The target was a protein from Polynucleobacter containing a Rap1a immunity protein domain, and the binder was a 124-residue nanobody. All structures were computed, and each effect on binding described here came from a calculation on the interface rather than an experiment.

Target sequence: MKLKCLYMFLSLILSTMAYAQPSMDVNSPSDYLMLTTEQQEIYLRRYLKANAELAATCQPQYDLQRSNDYFVRWINHNPQFLRRNLTSAFTAALMDSCKGQ

Starting nanobody: QVQLVESGGGLVQAGDSLRLACAASGITSRPKVMGWFRQAPGKEREYIARIPSESHQAYYADSVKGRYTISRDNAKNTAYLQMNSLKPEDTANYYCAAPEWERDPEYFKLYIYWGQGTQVTVSS

In silico complex, binder last:
């Protein structure tokens, strides 16, 4: 049934209870990290296509796998983004890649 | 209901080892990935390790690479984090996480379940 579709904070001990909110998509880097590599590349490919000019400027020598390895490492070094919007994190990481050009 | 329960935390001295466990219960299928995160007081939660169910390839944050080993027992739906050469900066609340995907043929939804955490304190 659909009982798992509701996310509720129910416990006297905040950490004893974990309900997932019904979610249609991967919304943050923490969600992204829980995907398989193949799934990660689907989301990253969508982002890079939508931001092709920035991607070409900041990562001109990267293929999809290299971009994903960079992003996963980048979020590891930028934990303030772990719960931020995924698209915003991709953009921040990509712009940081420009600094290394 | 799905629950992740962490165990194995405690107070140890620098250089010691600890082994954390995360047992998943109430799940309907084997999680495709299990992961560990940590949060020190006053700091953002950070990713430390993850391990897919179908691969031997574990992934680690640079801060713990070479010192931590993640593994899993798929039959028990349990992930383990072996933590060696502990440092005071490893002091944190350690959380495990696992996704569950709804298998409704018309919907594909991702749910992330988090445990309550287990405290690791490393004294110098």
């Amino acid at each position: 049934m659909k009982l798992k579709c509701l996310y509720m904070f129910l416990s006297l001990i905040l950490s004893t209870m974990a309900y997932a909110q019904p979610s249609m998509d991967v919304n943050s880097p923490s969600d992204y990290l829980m995907l398989t590599t193949e799934q990660q590349e689907i989301y990253l490919r969508r982002y890079l296509k939508a931001n092709a000019e920035l991607a070409a400027t900041c990562q001109p020598q990267y293929d999809l796998q290299r971009s994903n390895d960079y992003f996963v490492r980048w979020i590891n070094h930028n934990p303030q983004f772990l719960r931020r919007n995924l698209t915003s994190a991709f953009t921040a990481a990509l712009m940081d890649s420009c600094k290394g050009q | 209901q799905v629950q992740l329960v962490e165990s194995g935390g405690g107070l140890v001295q620098a250089g010691d080892s600890l082994r954390l466990a995360c047992a998943a219960s109430g799940i309907t299928s084997r999680p495709k990935v299990m992961g560990w995160f940590r949060q020190a007081p006053g700091k953002e939660r950070e990713y430390i390790a993850r391990i897919p169910s179908e691969s031997h390839q574990a992934y680690y944050a640079d801060s713990v690479k070479g010192r931590y080993t993640i593994s899993r027992d798929n039959a028990k739906n349990t992930a383990y984090l072996q933590m060696n050469s502990l440092k005071p900066e490893d002091t944190a609340n350690y959380y495990c996480a696992a996704p569950e995907w709804e298998r409704d043929p018309e919907y594909f939804k991702l749910y992330i379940y988090w445990g309550q955490g287990t405290q690791v304190t490393v004294s110098s």

The site comprised a largely helical target segment from S30 to Q40, a preceding loop at P22–D25, and a helical patch from V72 to L82. Numbering is sequential along each chain and follows no antibody scheme. Each mutant was made from, and compared with, the best design at that point, called the parent.

## Mutant 1

With V33N in CDR1 and Y111E in CDR3, the nanobody was predicted to bind far more weakly. V33 had packed against target M34 and T36, and Y111 against target P22, but the mutant could not be placed reliably on the target. Both edits put polar groups at packing positions, so either could have been responsible.

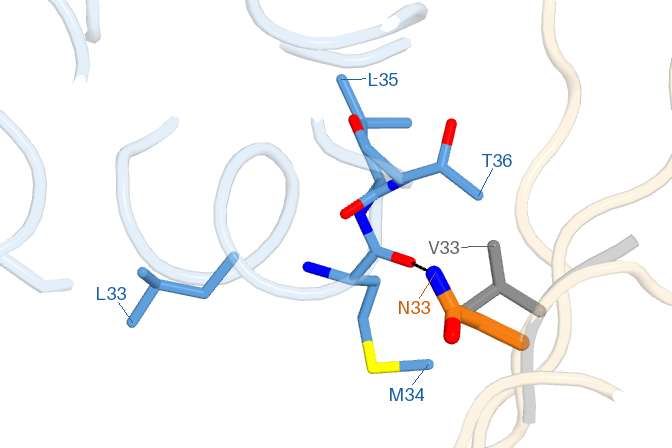
V33N beside target L33, M34, L35 and T36, with the old side chain gray, the new one orange and target residues blue. Only one of the repeated predictions is pictured each time, with dashes for its possible hydrogen bonds; a bond that most other predictions lack is treated as absent in the text.

## Mutant 2

V33S was paired with P99L in CDR3, and the predicted effect was strongly negative. No dependable binding mode emerged. Serine offers less nonpolar surface than valine to target M34 and T36, while replacing P99, which had only grazed M34, removed a constraint on the loop backbone.

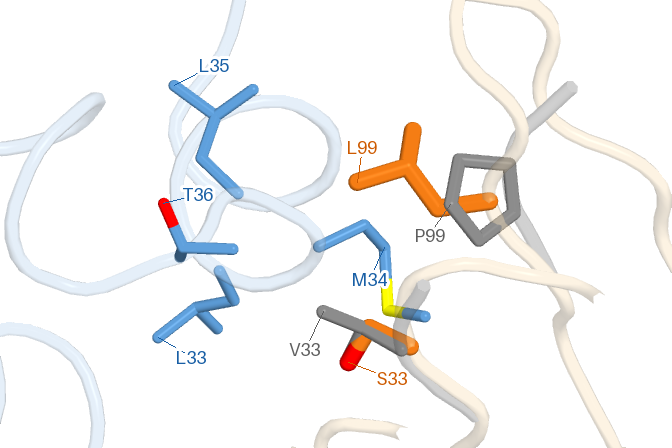
The V33S, P99L mutant laid onto the parent's pose, with target L33, M34, L35 and T36.

## Mutant 3

Combining V33N with L110I in CDR3 gave much weaker predicted binding. L110 had made only glancing contact with target S23, V26 and L35, and isoleucine retained its size and hydrophobicity. The loss of valine against target M34 and T36 was therefore the likelier cause, although the complex was too uncertain to show this.

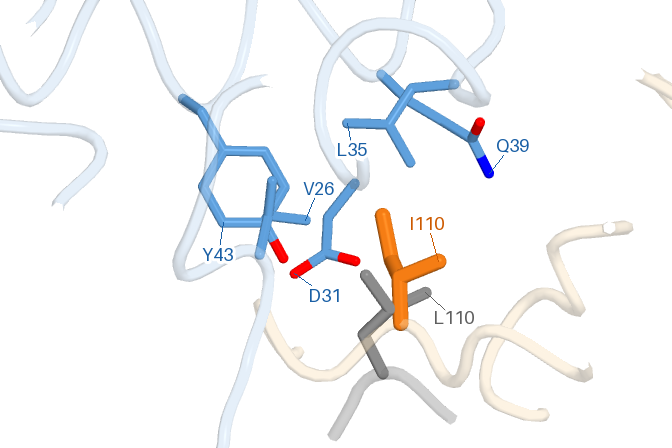
L110I with target V26, D31, L35, Q39 and Y43.

## Mutant 4

The mutant carrying V33S and the CDR3 edit W101R was predicted to bind far more weakly. W101 had merely brushed target Q39, whereas V33 had rested on target M34 and T36. Without a reliable pose, any contribution from the new positive charge could not be judged.

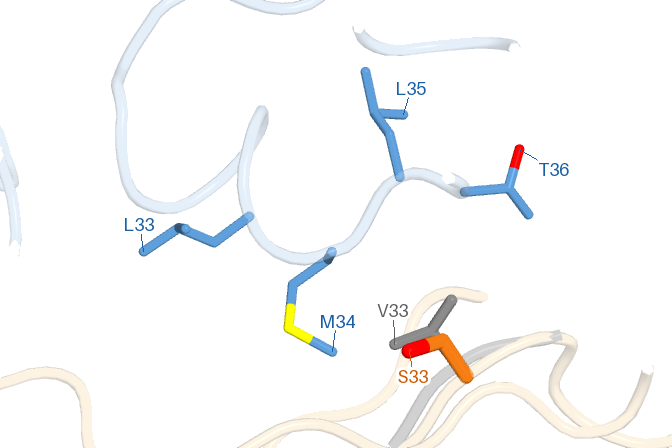
V33S laid onto the parent's pose, with target L33, M34, L35 and T36.

## Mutant 5

For V33S alone, the predicted effect was strongly negative. This edit was thus sufficient to leave the binding mode unresolved, and it could account for mutants 2 and 4. Valine's branched, nonpolar side chain probably complemented target M34 and the methyl group of T36 in a way that a small, polar serine could not.

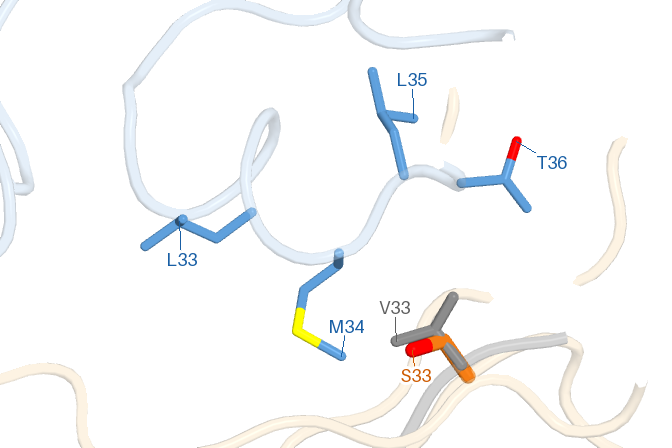
The V33S mutant superposed on the parent's pose, with target L33, M34, L35 and T36.

## Mutant 6

E102R, a charge reversal in CDR3, was predicted to make the nanobody bind more tightly. Neither residue made a persistent target contact, but the pose shifted and binder Y107 came to pack against target S23. The benefit was presumably indirect, through loop shape or longer-range electrostatics. E102R was carried forward.

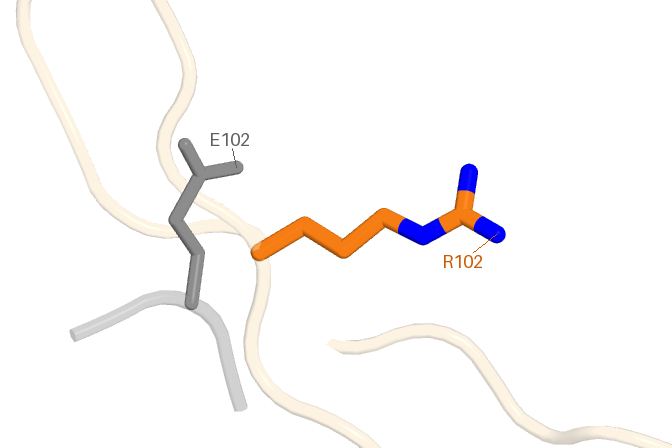
E102R, with the earlier binder laid onto the new pose and no target residue near enough to be drawn.

## Mutant 7

Predicted binding was far weaker after V33L and L110W were introduced together. V33 had packed on target M34 and T36, and L110 had lightly touched target D25, V26, D31 and L35. Both replacements were larger and may have crowded the interface, but no trustworthy pose was available to locate a clash.

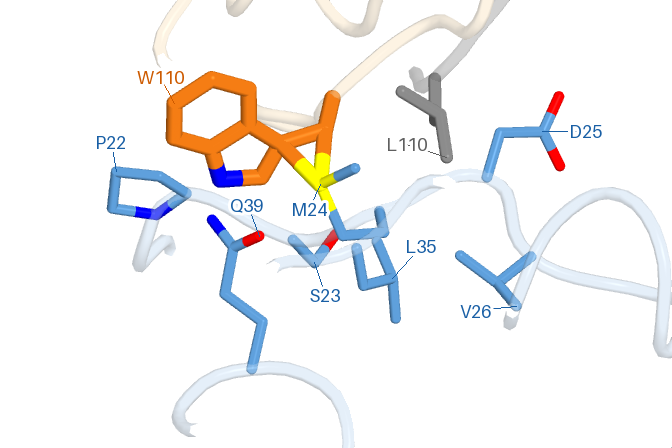
L110W with target P22, S23, M24, D25, V26, L35 and Q39.

## Mutant 8

On its own, P99L had a large negative predicted effect. In this parent P99 packed against target M34, and the leucine mutant had no well-defined placement. Because leucine is also nonpolar, the result suggested that proline's compact shape or its restraint of CDR3 mattered more than hydrophobicity alone.

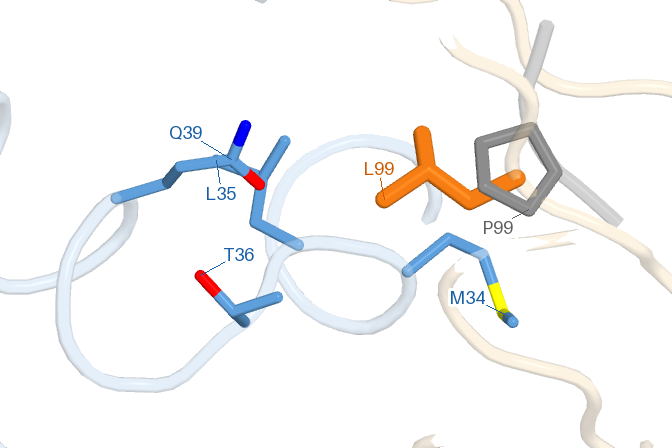
P99L laid onto the parent's pose, with target M34, L35, T36 and Q39.

## Mutant 9

A nanobody bearing V33L and A97W was predicted to bind much more weakly. V33 had packed on target M34 and T36, and A97, at the base of CDR3, had just reached M34. The modelled complex became unreliable, possibly because two enlarged side chains left too little room for the methionine. Neither edit was tested alone.

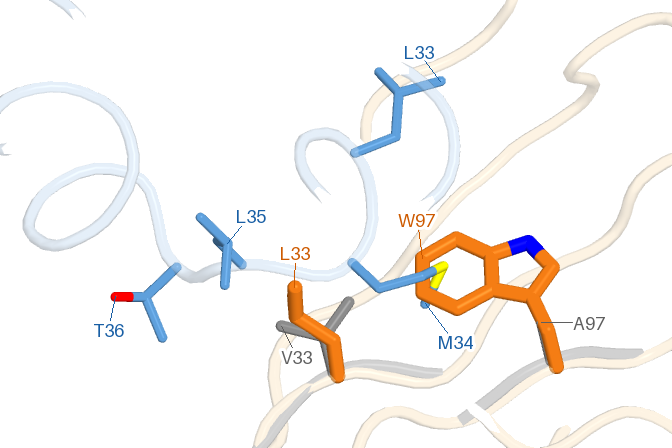
The V33L, A97W mutant laid onto the parent's pose, with target L33, M34, L35 and T36.

## Mutant 10

When V33S was made in the parent containing R102, the predicted effect was strongly negative. As in mutant 5, removing the valine that lay against target M34 and T36 left no credible pose. E102R had evidently not relieved the dependence on this residue.

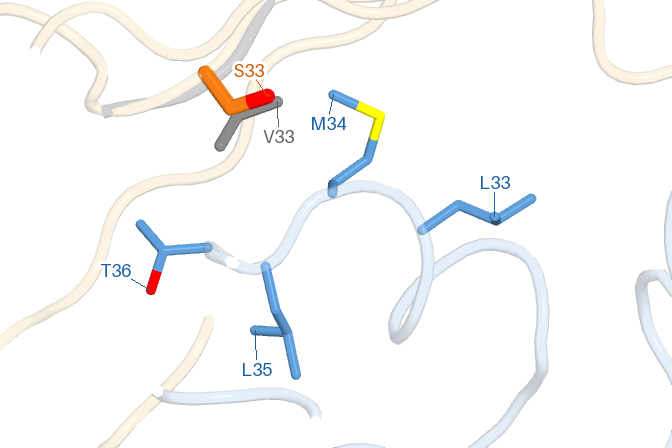
V33S superposed on the parent's pose, with target L33, M34, L35 and T36.

## Mutant 11

P52E in CDR2 and E100A in CDR3 together had a positive predicted effect. P52 had made no lasting target contact, whereas E52 packed on target T36 and hydrogen-bonded to both the backbone and the side chain of T37. A carboxylate is well suited to accepting bonds from a backbone amide and a threonine hydroxyl.

Position 100 remained out of steady contact, and binder Y107 lost its packing on target S23. The E52 contacts offered the most direct explanation, although a contribution from E100A could not be excluded. Both edits were retained.

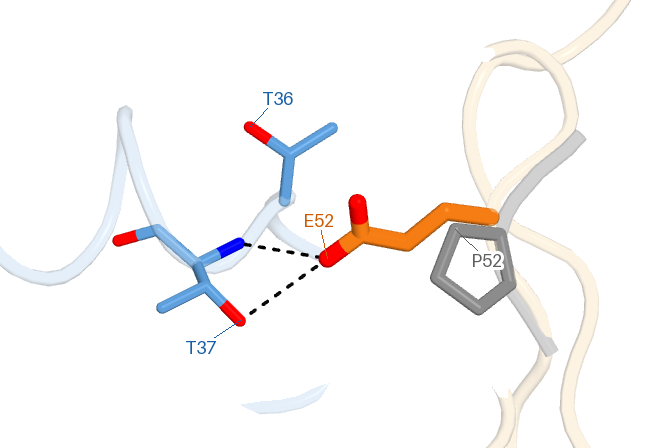
P52E with target T36 and T37.

## Mutant 12

With the CDR3 edits A97D and Y107G, the nanobody was predicted to bind far more weakly. A97 had been in marginal contact with target M34, and Y107 with target D25. The mutant's placement was uncertain. Burying a charge beside methionine is generally costly, and glycine may have loosened the loop, but these possibilities were not separated.

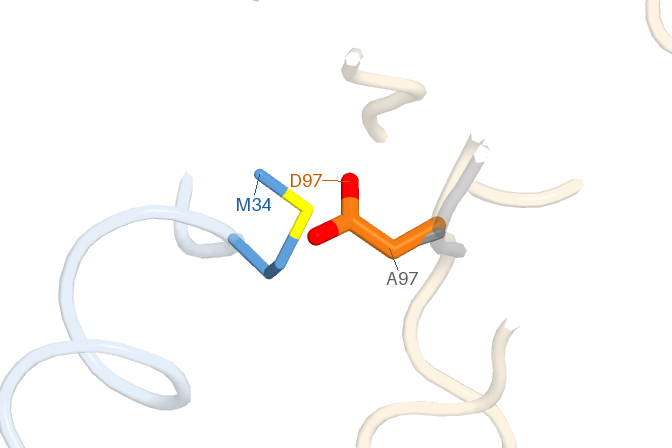
A97D laid onto the parent's pose, with target M34.

## Mutant 13

With the CDR3 edits F108L and I112V, the nanobody was predicted to bind more tightly. F108 had only skimmed target D25, whereas L108 formed a backbone-to-backbone hydrogen bond with target S23. V112 preserved the packing that isoleucine had made on target D31 and M34. The smaller side chains may have let CDR3 settle against the target loop, though neither edit could be credited individually. Both entered the parent.

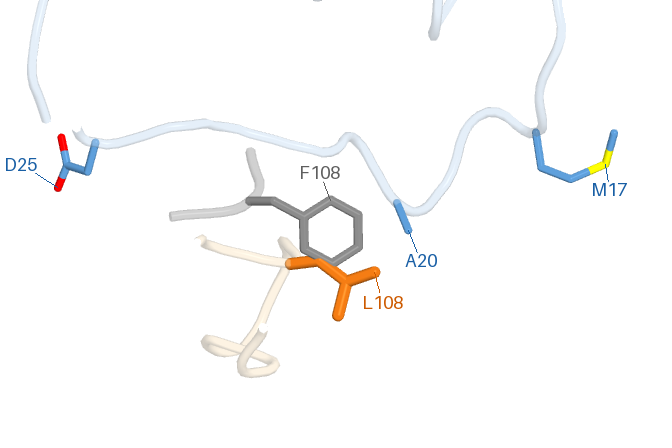
F108L with target M17, A20 and D25.

## Mutant 14

R103I and L108E, both in CDR3, left predicted binding essentially unchanged. Position 103 had no steady target contact in either form. E108 only grazed target S23, losing the backbone bond, and binder D62 lost its backbone bond to target N76.

These losses were perhaps offset elsewhere: binder K109 formed a salt bridge with target D25, and binder R50 bonded to the backbone of target L33 and L35. The parent was kept.

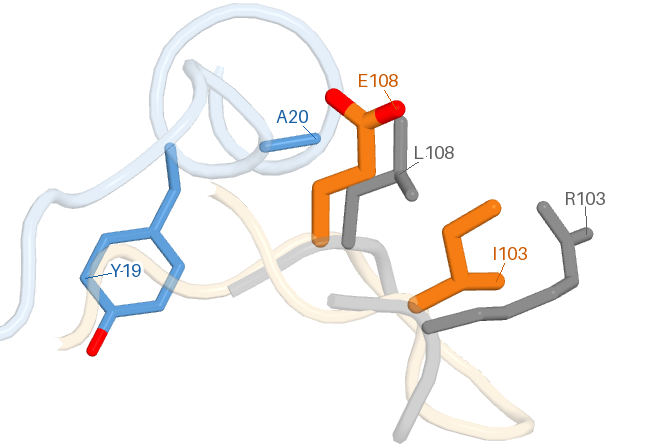
L108E and R103I, with target Y19 and A20.

## Mutant 15

The predicted effect of G35V in CDR1 with L108G was negative. V35 packed on target M34, which glycine had hardly reached, and binder R50 gained bonds to the backbone of target L33 and L35. However, G108 lacked the bond to target S23 and only brushed S23, M24 and D25, while binder W114 lost its packing on target S30.

Added flexibility in CDR3 or displacement by the valine could have outweighed the gains. Loss of the S23 bond was an incomplete explanation, since mutant 14 had tolerated it.

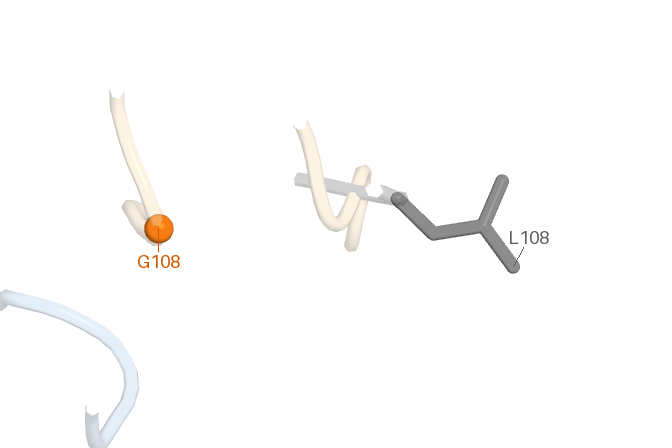
L108G, with the parent laid onto the new pose and no target residue near enough to be drawn.

## Mutant 16

After the CDR2 edits E52N and Y59T, the nanobody was predicted to bind more weakly. E52 and Y59 had both hydrogen-bonded to target T37, but N52 made only faint contact with target T36, and T59 had no steady partner. The shorter side chains probably could not span the gap.

Binder V33, R45 and D62 also lost contacts with target L35, L82 and N76, respectively. New contacts from binder R50 and W101 to target L35, and from binder L110 to target V26, did not compensate.

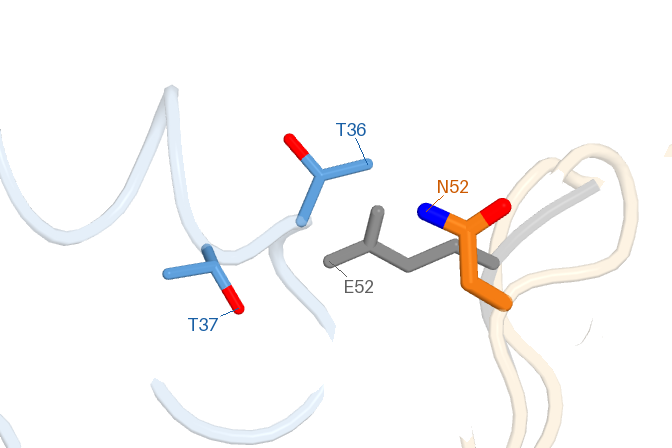
E52N with target T36 and T37.

## Final design and site preferences

The best design was mutant 13, which carried P52E, E100A, E102R, F108L and I112V. It was predicted to bind far more tightly than the starting nanobody, and its interface was modelled with confidence.

Final nanobody: QVQLVESGGGLVQAGDSLRLACAASGITSRPKVMGWFRQAPGKEREYIARIESESHQAYYADSVKGRYTISRDNAKNTAYLQMNSLKPEDTANYYCAAPAWRRDPEYLKLYVYWGQGTQVTVSS

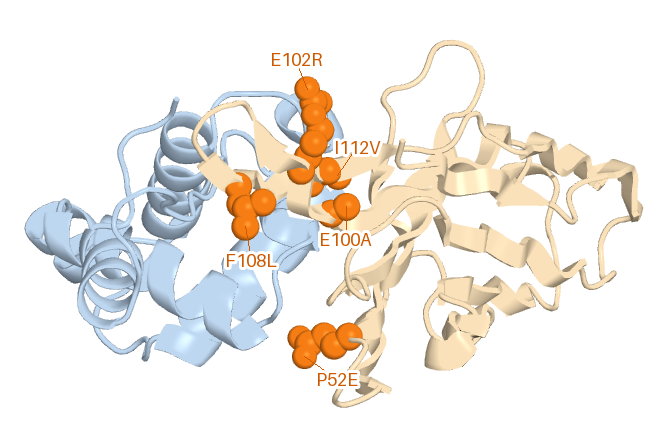
The final complex, with the target pale blue, the binder pale orange and side chains that differ from the start shown as orange spheres.

The predictions favored a compact, nonpolar surface around target M34, supplied by binder V33, F37, A97 and V112, with proline retained at binder position 99. V33S and P99L were each highly unfavorable alone. Mutants with asparagine or leucine at 33, or tryptophan or aspartate at 97, also fared very poorly, though always alongside a second edit.

At target T37, the predictions favored long hydrogen-bonding side chains, E52 and Y59, over a shorter pair. In CDR3 they favored arginine at 102, apparently acting indirectly, and the L108/V112 combination, with the backbone of 108 meeting target S23. Binder Y47 on target L33, and E44, R45 and D62 on the target's R73–L82 patch, extended the interface but were never varied. Overall, the computed results argued against adding polarity or bulk around target M34 and against shortening the side chains that reached T37.